Biochemist: Our target is UPF0248 protein Mfer_1226, from Methanobacteriales, a member of a protein family named before its function was known. The binder is an 86-residue minibinder built from helices. These are the two chains we start from.
Target sequence: MAQNIINMLKWHPKYDLSNCKITYIHRGSPGNLKTIKGSEIKNIDRGFIILKNDVAIPYHRIVKVQCKNFVWERK
Starting binder: SMLKKFIKLLKKIIKEEPGFSKEERSDLQALLKVAEKAERSGSLDKNAFYRAFAKVKQESPEMQKMFKTSKIFVELFDMFLQLMAQ

Computed backbone of the complex, before any changes:
């Protein structure tokens, strides 16, 4: 589900994925959640988003995507 | 409801755009069928909805361009995203 949202945001002319906030499950962070900006993404792959520091985040760990006029949240 | 608005706009696109190929028209009708089924049942099959929308968008270079440049198609795309986020 998160993959579909991220892919569509990447292609939508009114959205800038670089300015979106992506929150994922991350042990060791407060509340087990960590938020990155879309500008930190190096590559979007079939199973993962890959950050510029080469961290791979599986889509199933992504719980929220926030852009200026759009919010998706895993239920 | 956003789904009713989506259906209305999609019907308008299908009716008013005479230049669709057979494949493009078939894709648009399949997307409409998914949306109308969801309206009748009160439950949107998001996997089917995504696949049908993606098929329409990716059917041809011309359709891909329309979803970036045509006001009506961009509006439909925005409604699609909002529905997927619900």
């Amino acid at each position: 589900m998160a993959q579909n949202i991220i892919n569509m945001l990447k292609w939508h002319p009114k959205y800038d994925l670089s300015n979106c906030k992506i929150t994922y499950i991350h042990r060791g962070s407060p509340g087990n959640l960590k938020t990155i900006k879309g500008s930190e993404i190096k590559n979007i792959d079939r199973g993962f988003i890959i950050l510029k520091n080469d961290v791979a985040i599986p889509y199933h760990r992504i719980v929220k995507v926030q852009c200026k006029n759009f919010v998706w949240e895993r239920k | 409801s956003m789904l009713k608005k989506f259906i209305k706009l999609l019907k308008k696109i299908i009716k008013e755009e005479p230049g669709f190929s057979k494949e493009e028209r078939s894709d648009l009708q399949a997307l409409l069928k998914v949306a109308e089924k969801a309206e009748r049942s009160g439950s949107l099959d998001k996997n089917a909805f995504y696949r049908a929308f993606a098929k329409v968008k990716q059917e041809s270079p011309e359709m891909q361009k329309m979803f970036k440049t045509s006001k009506i198609f961009v509006e439909l795309f925005d409604m699609f995203l909002q529905l997927m986020a619900q």
Where on the target does the binder sit?

Structural biologist: Mostly on one helix of the target, from Asn4 to Trp11, then along the loop from His12 to Tyr15 and over to a strand holding Phe70, Val71 and Trp72. Met1 and Lys75 lie at the edges. It is a largely greasy surface, with a positive charge at Lys14. The binder meets it mainly with helices 3 and 5. On helix 5, Phe77 covers the target's Met8, Trp11, His12 and Pro13, while Leu81 reaches Met8, His12, Tyr15 and Phe70. On helix 3, Tyr50 lies against Asn4 and Met8. Keep in mind that both the structures and the gains, losses and ties we discuss are computed, not measured.

Biochemist: I hope you don't mind my asking, but does K57R + F77W, on helices 3 and 5, reduce how well the binder holds onto the target?

Structural biologist: No, the predicted hold is about the same, so the working design stays as it is. Lys57 lies against the target's Trp11, whereas Arg57 leaves it and only grazes Met8. Trp77 keeps all four of Phe77's contacts, probably because it is also large and aromatic. The binder's Asp78 also gains a salt bridge with the target's Lys14. The swaps came together, so a gain from one could be hiding a loss from the other.

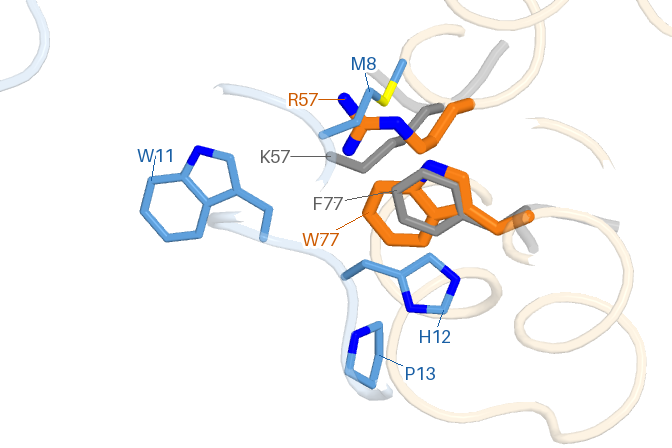
Close-up of K57R and F77W, with the old side chains in gray, the new ones in orange, and the target's Met8, Trp11, His12 and Pro13 in blue. Here and below, any dashes link polar atoms that lie close in one sampled model; the text goes by what most predictions agree on, which may be fewer bonds.

Biochemist: I'm planning to introduce F77K + F80W + A85F, all on helix 5. What happens to binding?

Structural biologist: Predicted binding decreases, and the working design stands. The model no longer places this variant reliably on the target, so there are no new contacts to read. What was there before is clear: Phe77 in its greasy patch, Phe80 on the target's Met8, and Ala85 against Phe70 and Trp72. A charged lysine is likely a poor substitute for Phe77 beside Trp11 and Pro13, but the two bulkier swaps may share the blame.

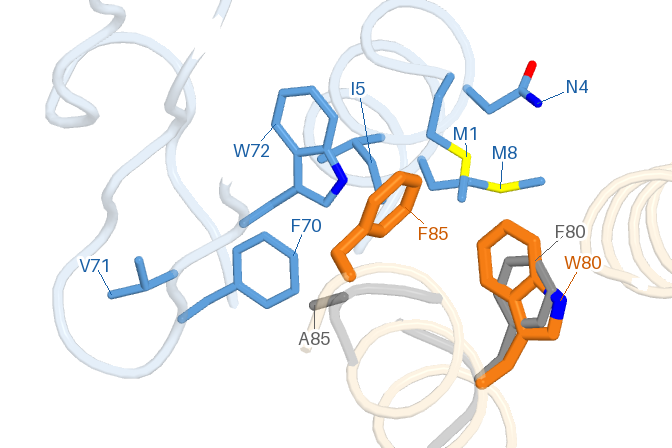
Close-up of F77K + F80W + A85F laid onto the earlier design's pose, showing F80W and A85F with the target's Met1, Asn4, Ile5, Met8, Phe70, Val71 and Trp72.

Biochemist: True or false: N47E, on helix 3, makes the binder a weaker binder of the target.

Structural biologist: False; its predicted binding barely shifts, and the swap isn't carried forward. Asn47 has no lasting contact with the target, and Glu47 manages only a light touch on Asn4. Elsewhere, the binder's Gln82 picks up a hydrogen bond to the target's Tyr15. These are small changes at the rim, which fits a flat result.

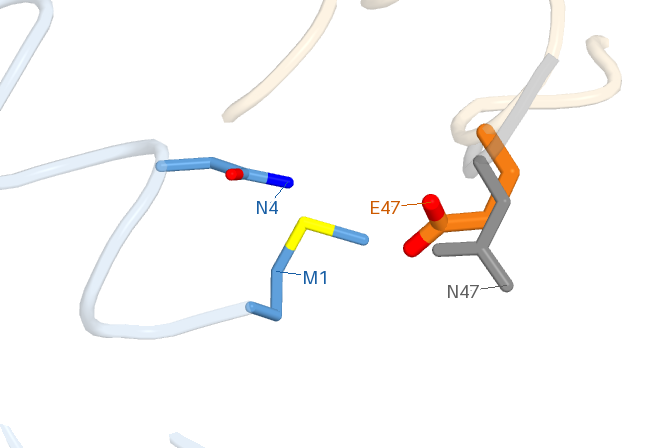
Close-up of N47E with the target's Met1 and Asn4.

Biochemist: Give me a call on K46M + Y50P + F53I, all on helix 3: keep, cut, or indifferent?

Structural biologist: Cut; binding is predicted to worsen. Before the swaps, Lys46 lies along the target's Met1, Tyr50 covers Asn4 and Met8, and Phe53 has a slight contact with Met8. Afterwards the binder has no dependable placement. Proline tends to disrupt a helix, so Y50P is the likeliest culprit, though nothing here tests it apart from its partners.

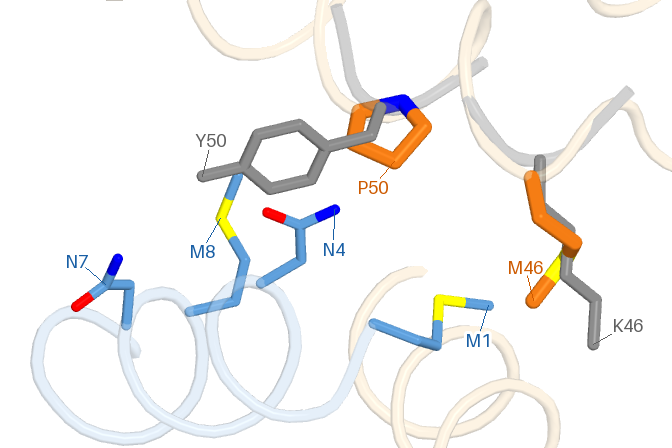
Close-up of K46M + Y50P + F53I laid onto the earlier design's pose, showing K46M and Y50P with the target's Met1, Asn4, Asn7 and Met8.

Biochemist: Is F77S + D78A + Q86A, two swaps on helix 5 and one in the tail after it, expected to increase the affinity of the binder for the target?

Structural biologist: No; a decrease is expected, so we keep the working design. Phe77 has its four greasy neighbors, and Asp78 makes a backbone hydrogen bond to the target's His12 and a further hydrogen bond to Tyr15. Gln86 only brushes Lys75. The model can't settle the variant on the site. Serine is small and polar, so it probably can't fill Phe77's place, but the loss of Asp78 could matter as well.

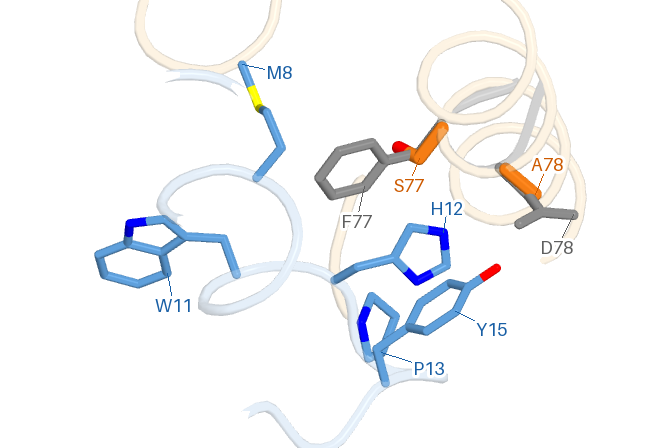
Close-up of F77S + D78A + Q86A laid onto the earlier design's pose, showing F77S and D78A with the target's Met8, Trp11, His12, Pro13 and Tyr15.

Biochemist: Does V74Q + F77Y + L81Y, along helix 5, loosen the binder's hold?

Structural biologist: Yes, the predicted hold is reduced, and none of the three is kept. Val74 rests on the target's Pro13 and Lys14, and Phe77 and Leu81 cover much of the rest of the site. All three swaps add polar groups to a mostly greasy face, which may be why the pose is lost. Which one does the most harm can't be told.

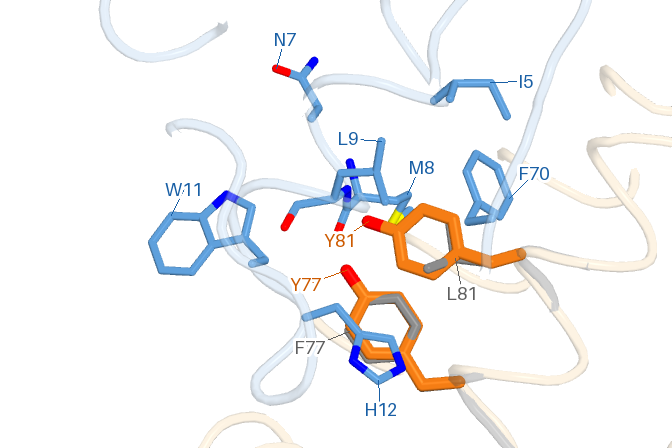
Close-up of V74Q + F77Y + L81Y laid onto the earlier design's pose, showing F77Y and L81Y with the target's Ile5, Asn7, Met8, Leu9, Trp11, His12 and Phe70.

Biochemist: I'm planning to introduce Y50V + Q82D, one on helix 3 and one on helix 5. What happens to binding?

Structural biologist: Predicted binding decreases, so the working design is unchanged. Tyr50 is the larger contact, lying over the target's Asn4 and Met8, while Gln82 lightly meets Tyr15, Asn69 and Phe70. Valine is much smaller than tyrosine and probably covers less of Met8. The variant has no trustworthy pose to confirm that, and Q82D may contribute.

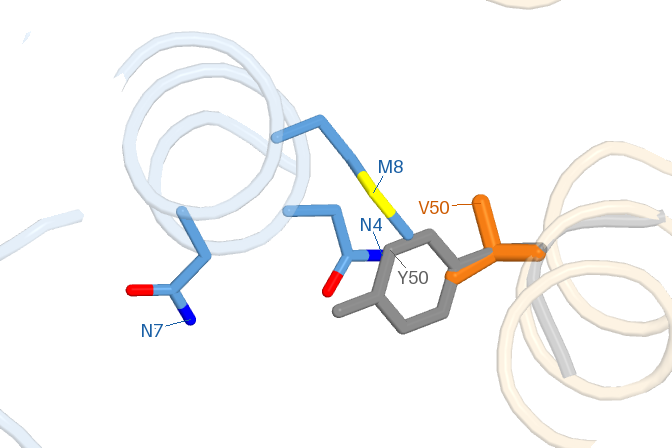
Close-up of Y50V + Q82D laid onto the earlier design's pose, showing Y50V with the target's Asn4, Asn7 and Met8.

Biochemist: True or false: Y50E, alone this time, makes the binder a weaker binder.

Structural biologist: True, it is predicted to become weaker, and it is dropped. With a single swap, the effect belongs to this position. Glutamate replaces an aromatic ring with a negative charge, likely a poor match for the target's greasy Met8. The model again fails to hold the binder in one place with confidence.

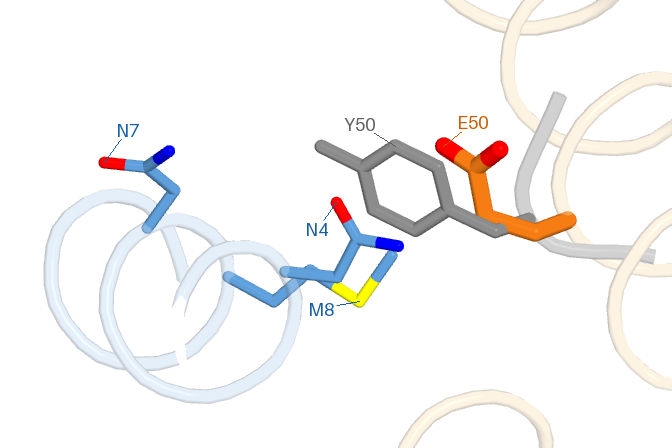
Close-up of Y50E with the target's Asn4, Asn7 and Met8.

Biochemist: Give me a call on Y50F + Q86R: keep, cut, or indifferent?

Structural biologist: Cut; binding is predicted to worsen. Phenylalanine keeps the ring of Tyr50 but loses its hydroxyl, which may matter beside the target's polar Asn4. Q86R also changes the chain's end, where Gln86 only skims the target's Lys75. With the pose uncertain and two swaps made at once, the contacts can't say which is responsible.

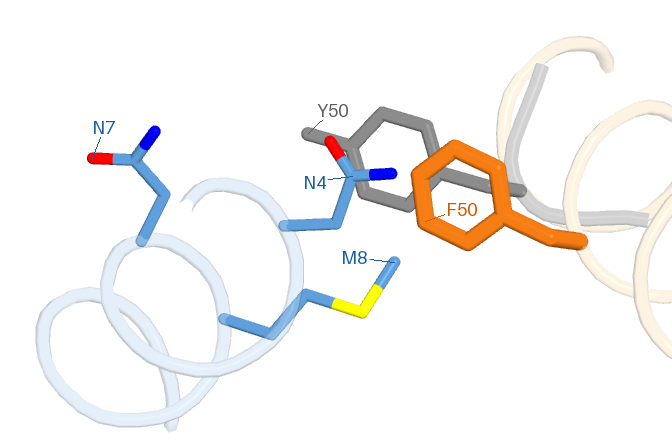
Close-up of Y50F, from the variant Y50F + Q86R, with the target's Asn4, Asn7 and Met8.

Biochemist: Is N47E + A54M + K57L, all on helix 3, expected to increase the affinity?

Structural biologist: Yes, an increase is expected, and this becomes the working design. Ala54 touches nothing steadily, but Met54 reaches the target's Trp11. Leu57 stays on Trp11, as Lys57 did. Glu47 lightly meets Met1 and Asn4, Asp78 gains a salt bridge with Lys14, and Lys46 lets go of Met1. More greasy surface against Trp11 is a reasonable explanation. N47E alone was flat, so the gain probably needs A54M, K57L or the combination.

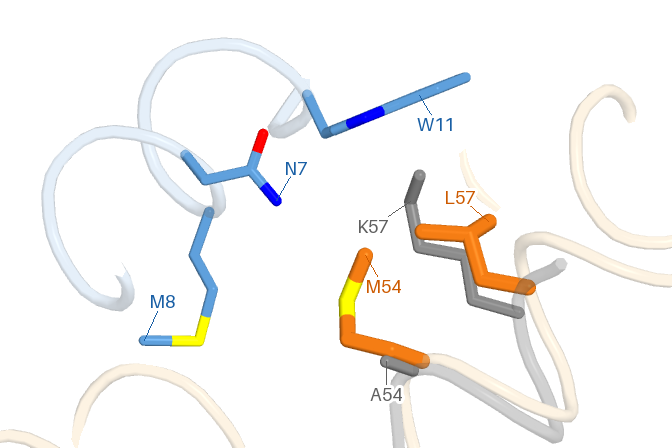
Close-up of A54M and K57L, from the variant N47E + A54M + K57L, with the target's Asn7, Met8 and Trp11.

Biochemist: Does V74I, on helix 5, weaken the hold of this new working design?

Structural biologist: No, the predicted hold becomes firmer, and V74I is carried forward. Ile74 touches the same two target residues as Val74, Pro13 and Lys14. Isoleucine is slightly larger and just as greasy, so it may simply cover them better. As the only swap, it earns the credit.

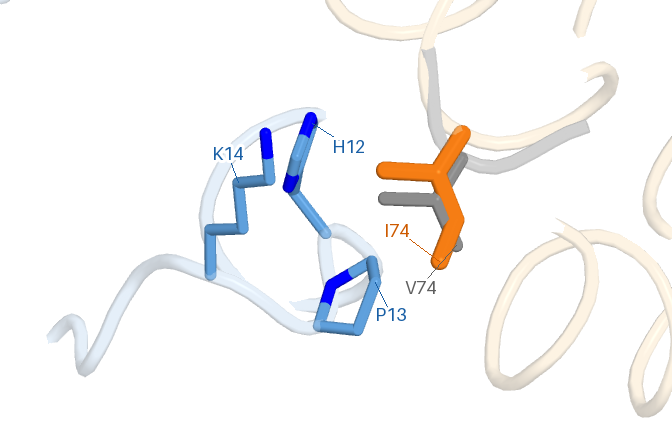
Close-up of V74I with the target's His12, Pro13 and Lys14.

Biochemist: I'm planning to introduce F77I, also on its own. What happens to binding?

Structural biologist: Predicted binding drops sharply, so Phe77 stays. Here the pose can be read. Phe77 covers the target's Trp11, His12 and Pro13; Ile77 keeps His12, adds Met8 and loses the other two. The neighbors shift as well: Met54 moves from Trp11 to Met8, Gln58 leaves Trp11, and Leu81 leaves Met8. Isoleucine is greasy but lacks an aromatic ring, which seems to matter beside Trp11.

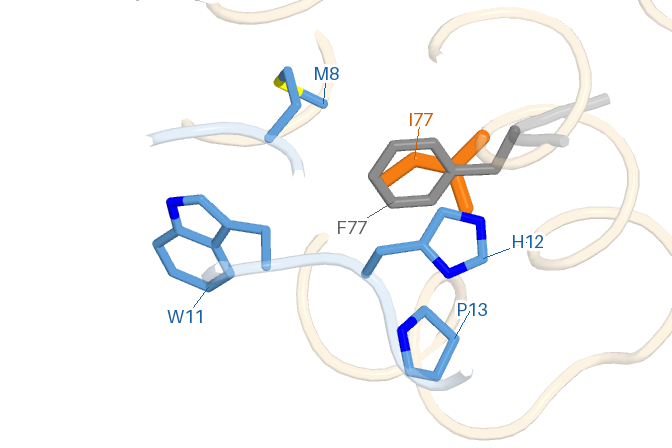
Close-up of F77I with the target's Met8, Trp11, His12 and Pro13.

Biochemist: True or false: I74V + F77R, which returns position 74 to its starting residue, makes a weaker binder.

Structural biologist: True, and by a large predicted margin; the working design is kept. Ile74 gives up a little bulk over the target's Pro13 and Lys14, while Phe77 becomes a long, positively charged side chain. That charge is likely unwelcome in a greasy patch with Lys14 close by. The pose is unreliable and the swaps are joined, so their shares stay unknown.

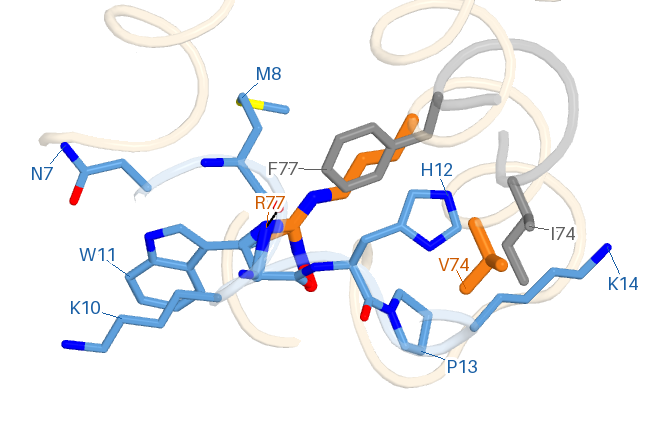
Close-up of I74V and F77R with the target's Asn7, Met8, Lys10, Trp11, His12, Pro13 and Lys14.

Biochemist: Give me a call on E47V + F77N + A85M: keep, cut, or indifferent?

Structural biologist: Cut; binding is predicted to be far worse. In the working design Glu47 hydrogen-bonds to the target's Asn4, Phe77 covers Trp11, His12 and Pro13, and Ala85 sits against Phe70 and Trp72. All three are altered and the binder loses its clear placement. Asparagine is polar and has no ring, so it probably serves poorly at 77, but the other two can't be cleared.

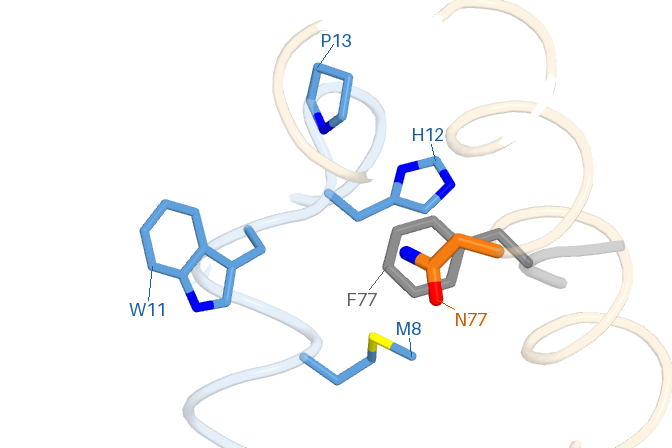
Close-up of F77N, from the variant E47V + F77N + A85M, with the target's Met8, Trp11, His12 and Pro13.

Biochemist: Is E23K + S26K, on helix 2, expected to increase the affinity?

Structural biologist: No; a decrease is expected, and neither is kept. Neither position has a steady contact with the target before or after. The one listed loss is elsewhere, where the binder's Gln58 leaves the target's Trp11. The target carries far more lysines and arginines than acidic residues, so extra positive charge on the binder may be unhelpful even at a distance. That is only a tentative reading.

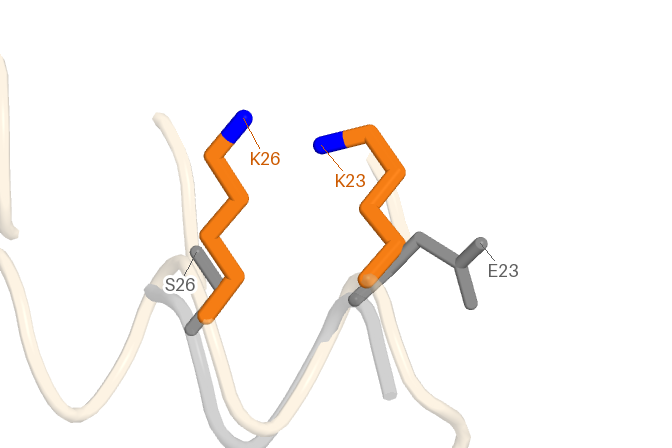
Close-up of E23K and S26K, where no target residue is close enough to be drawn.

Biochemist: Does L31V + F80A, on helices 2 and 5, reduce the hold?

Structural biologist: No, the predicted hold becomes much firmer, and both swaps join the working design. The contacts don't explain it. Position 31 doesn't touch the target with either residue, and position 80 goes from a solid contact with the target's Met8 to a faint one. Less contact with a better outcome suggests that Phe80 wasn't essential, but the credit can't be divided between the two.

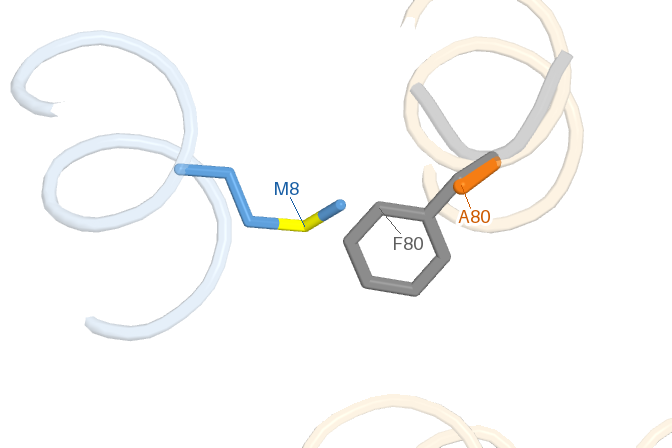
Close-up of F80A, from the variant L31V + F80A, with the target's Met8.

Biochemist: I'm planning to introduce A80L + L81P, side by side on helix 5. What happens to binding?

Structural biologist: Predicted binding falls heavily, and the working design holds. Leu81 rests on the target's Met8, Leu9, Tyr15 and Phe70, while Ala80 hardly meets Met8. Proline probably disturbs the helix that presents these side chains, and the model finds no reliable pose. Whether Leu80 would be tolerated by itself remains open.

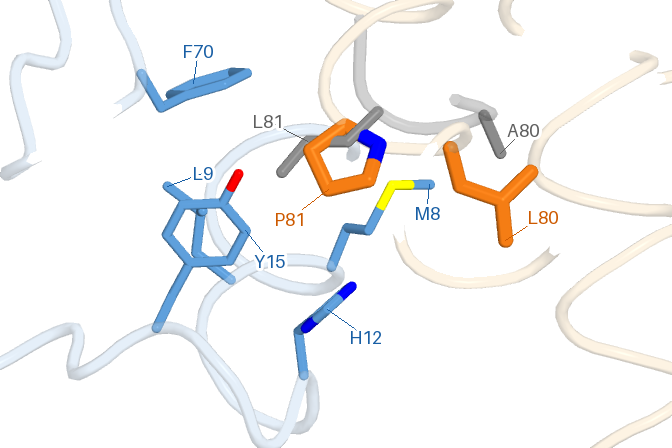
Close-up of A80L and L81P with the target's Met8, Leu9, His12, Tyr15 and Phe70.

Biochemist: True or false: E39A, on helix 2, makes the binder weaker.

Structural biologist: False; its predicted binding barely moves, so Glu39 stays. Neither glutamate nor alanine has a steady contact with the target here, which fits the flat result.

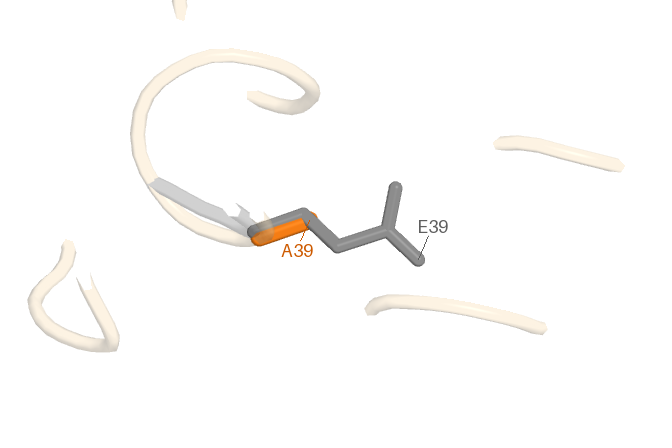
Close-up of E39A, where no target residue is close enough to be drawn.

Biochemist: So which design comes out on top?

Structural biologist: The one carrying N47E + A54M + K57L + V74I + L31V + F80A, predicted to bind far better than the start, with a confidently modelled interface.
Final binder: SMLKKFIKLLKKIIKEEPGFSKEERSDLQAVLKVAEKAERSGSLDKEAFYRAFMKVLQESPEMQKMFKTSKIFIELFDMALQLMAQ

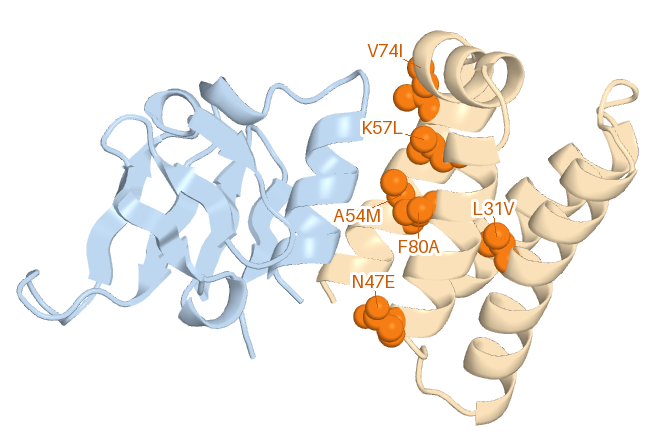
The whole final complex, with the target in pale blue, the binder in pale orange, and the side chains that differ from the start as orange spheres.

Biochemist: What does this target want from a binder, then?

Structural biologist: The predictions favor a greasy helix 5 with an aromatic residue at its center. Phe77 covers the target's Met8, Trp11, His12 and Pro13. Isoleucine alone costs a great deal there, and every variant with a polar or charged residue at 77 does worse, tyrosine included, though always alongside other swaps. Tryptophan came out even, paired with K57R.

Around it, position 74 favors a branched greasy side chain, isoleucine over valine, against Pro13 and Lys14. Leu81 bridges Met8, Leu9, Tyr15 and Phe70, and its variants with tyrosine or proline fare worse, again in company. Asp78 suits the loop, pairing with Lys14 and hydrogen-bonding to His12. Small residues look sensible at 80 and 85, but neither was tested alone.

On helix 3, keep Tyr50, which meets Asn4 and Met8 and, in the final model, hydrogen-bonds to Asn7. Glutamate alone is worse there, and the phenylalanine, valine and proline variants are too, each with partners. Greasy residues at 54 and 57 suit Trp11, and Glu47 can reach Asn4, though it adds little by itself.

What to avoid is charge or lost bulk at 77, proline within the contacting helices, and extra lysines at 23 and 26. Whether any of these designs truly binds is still unknown.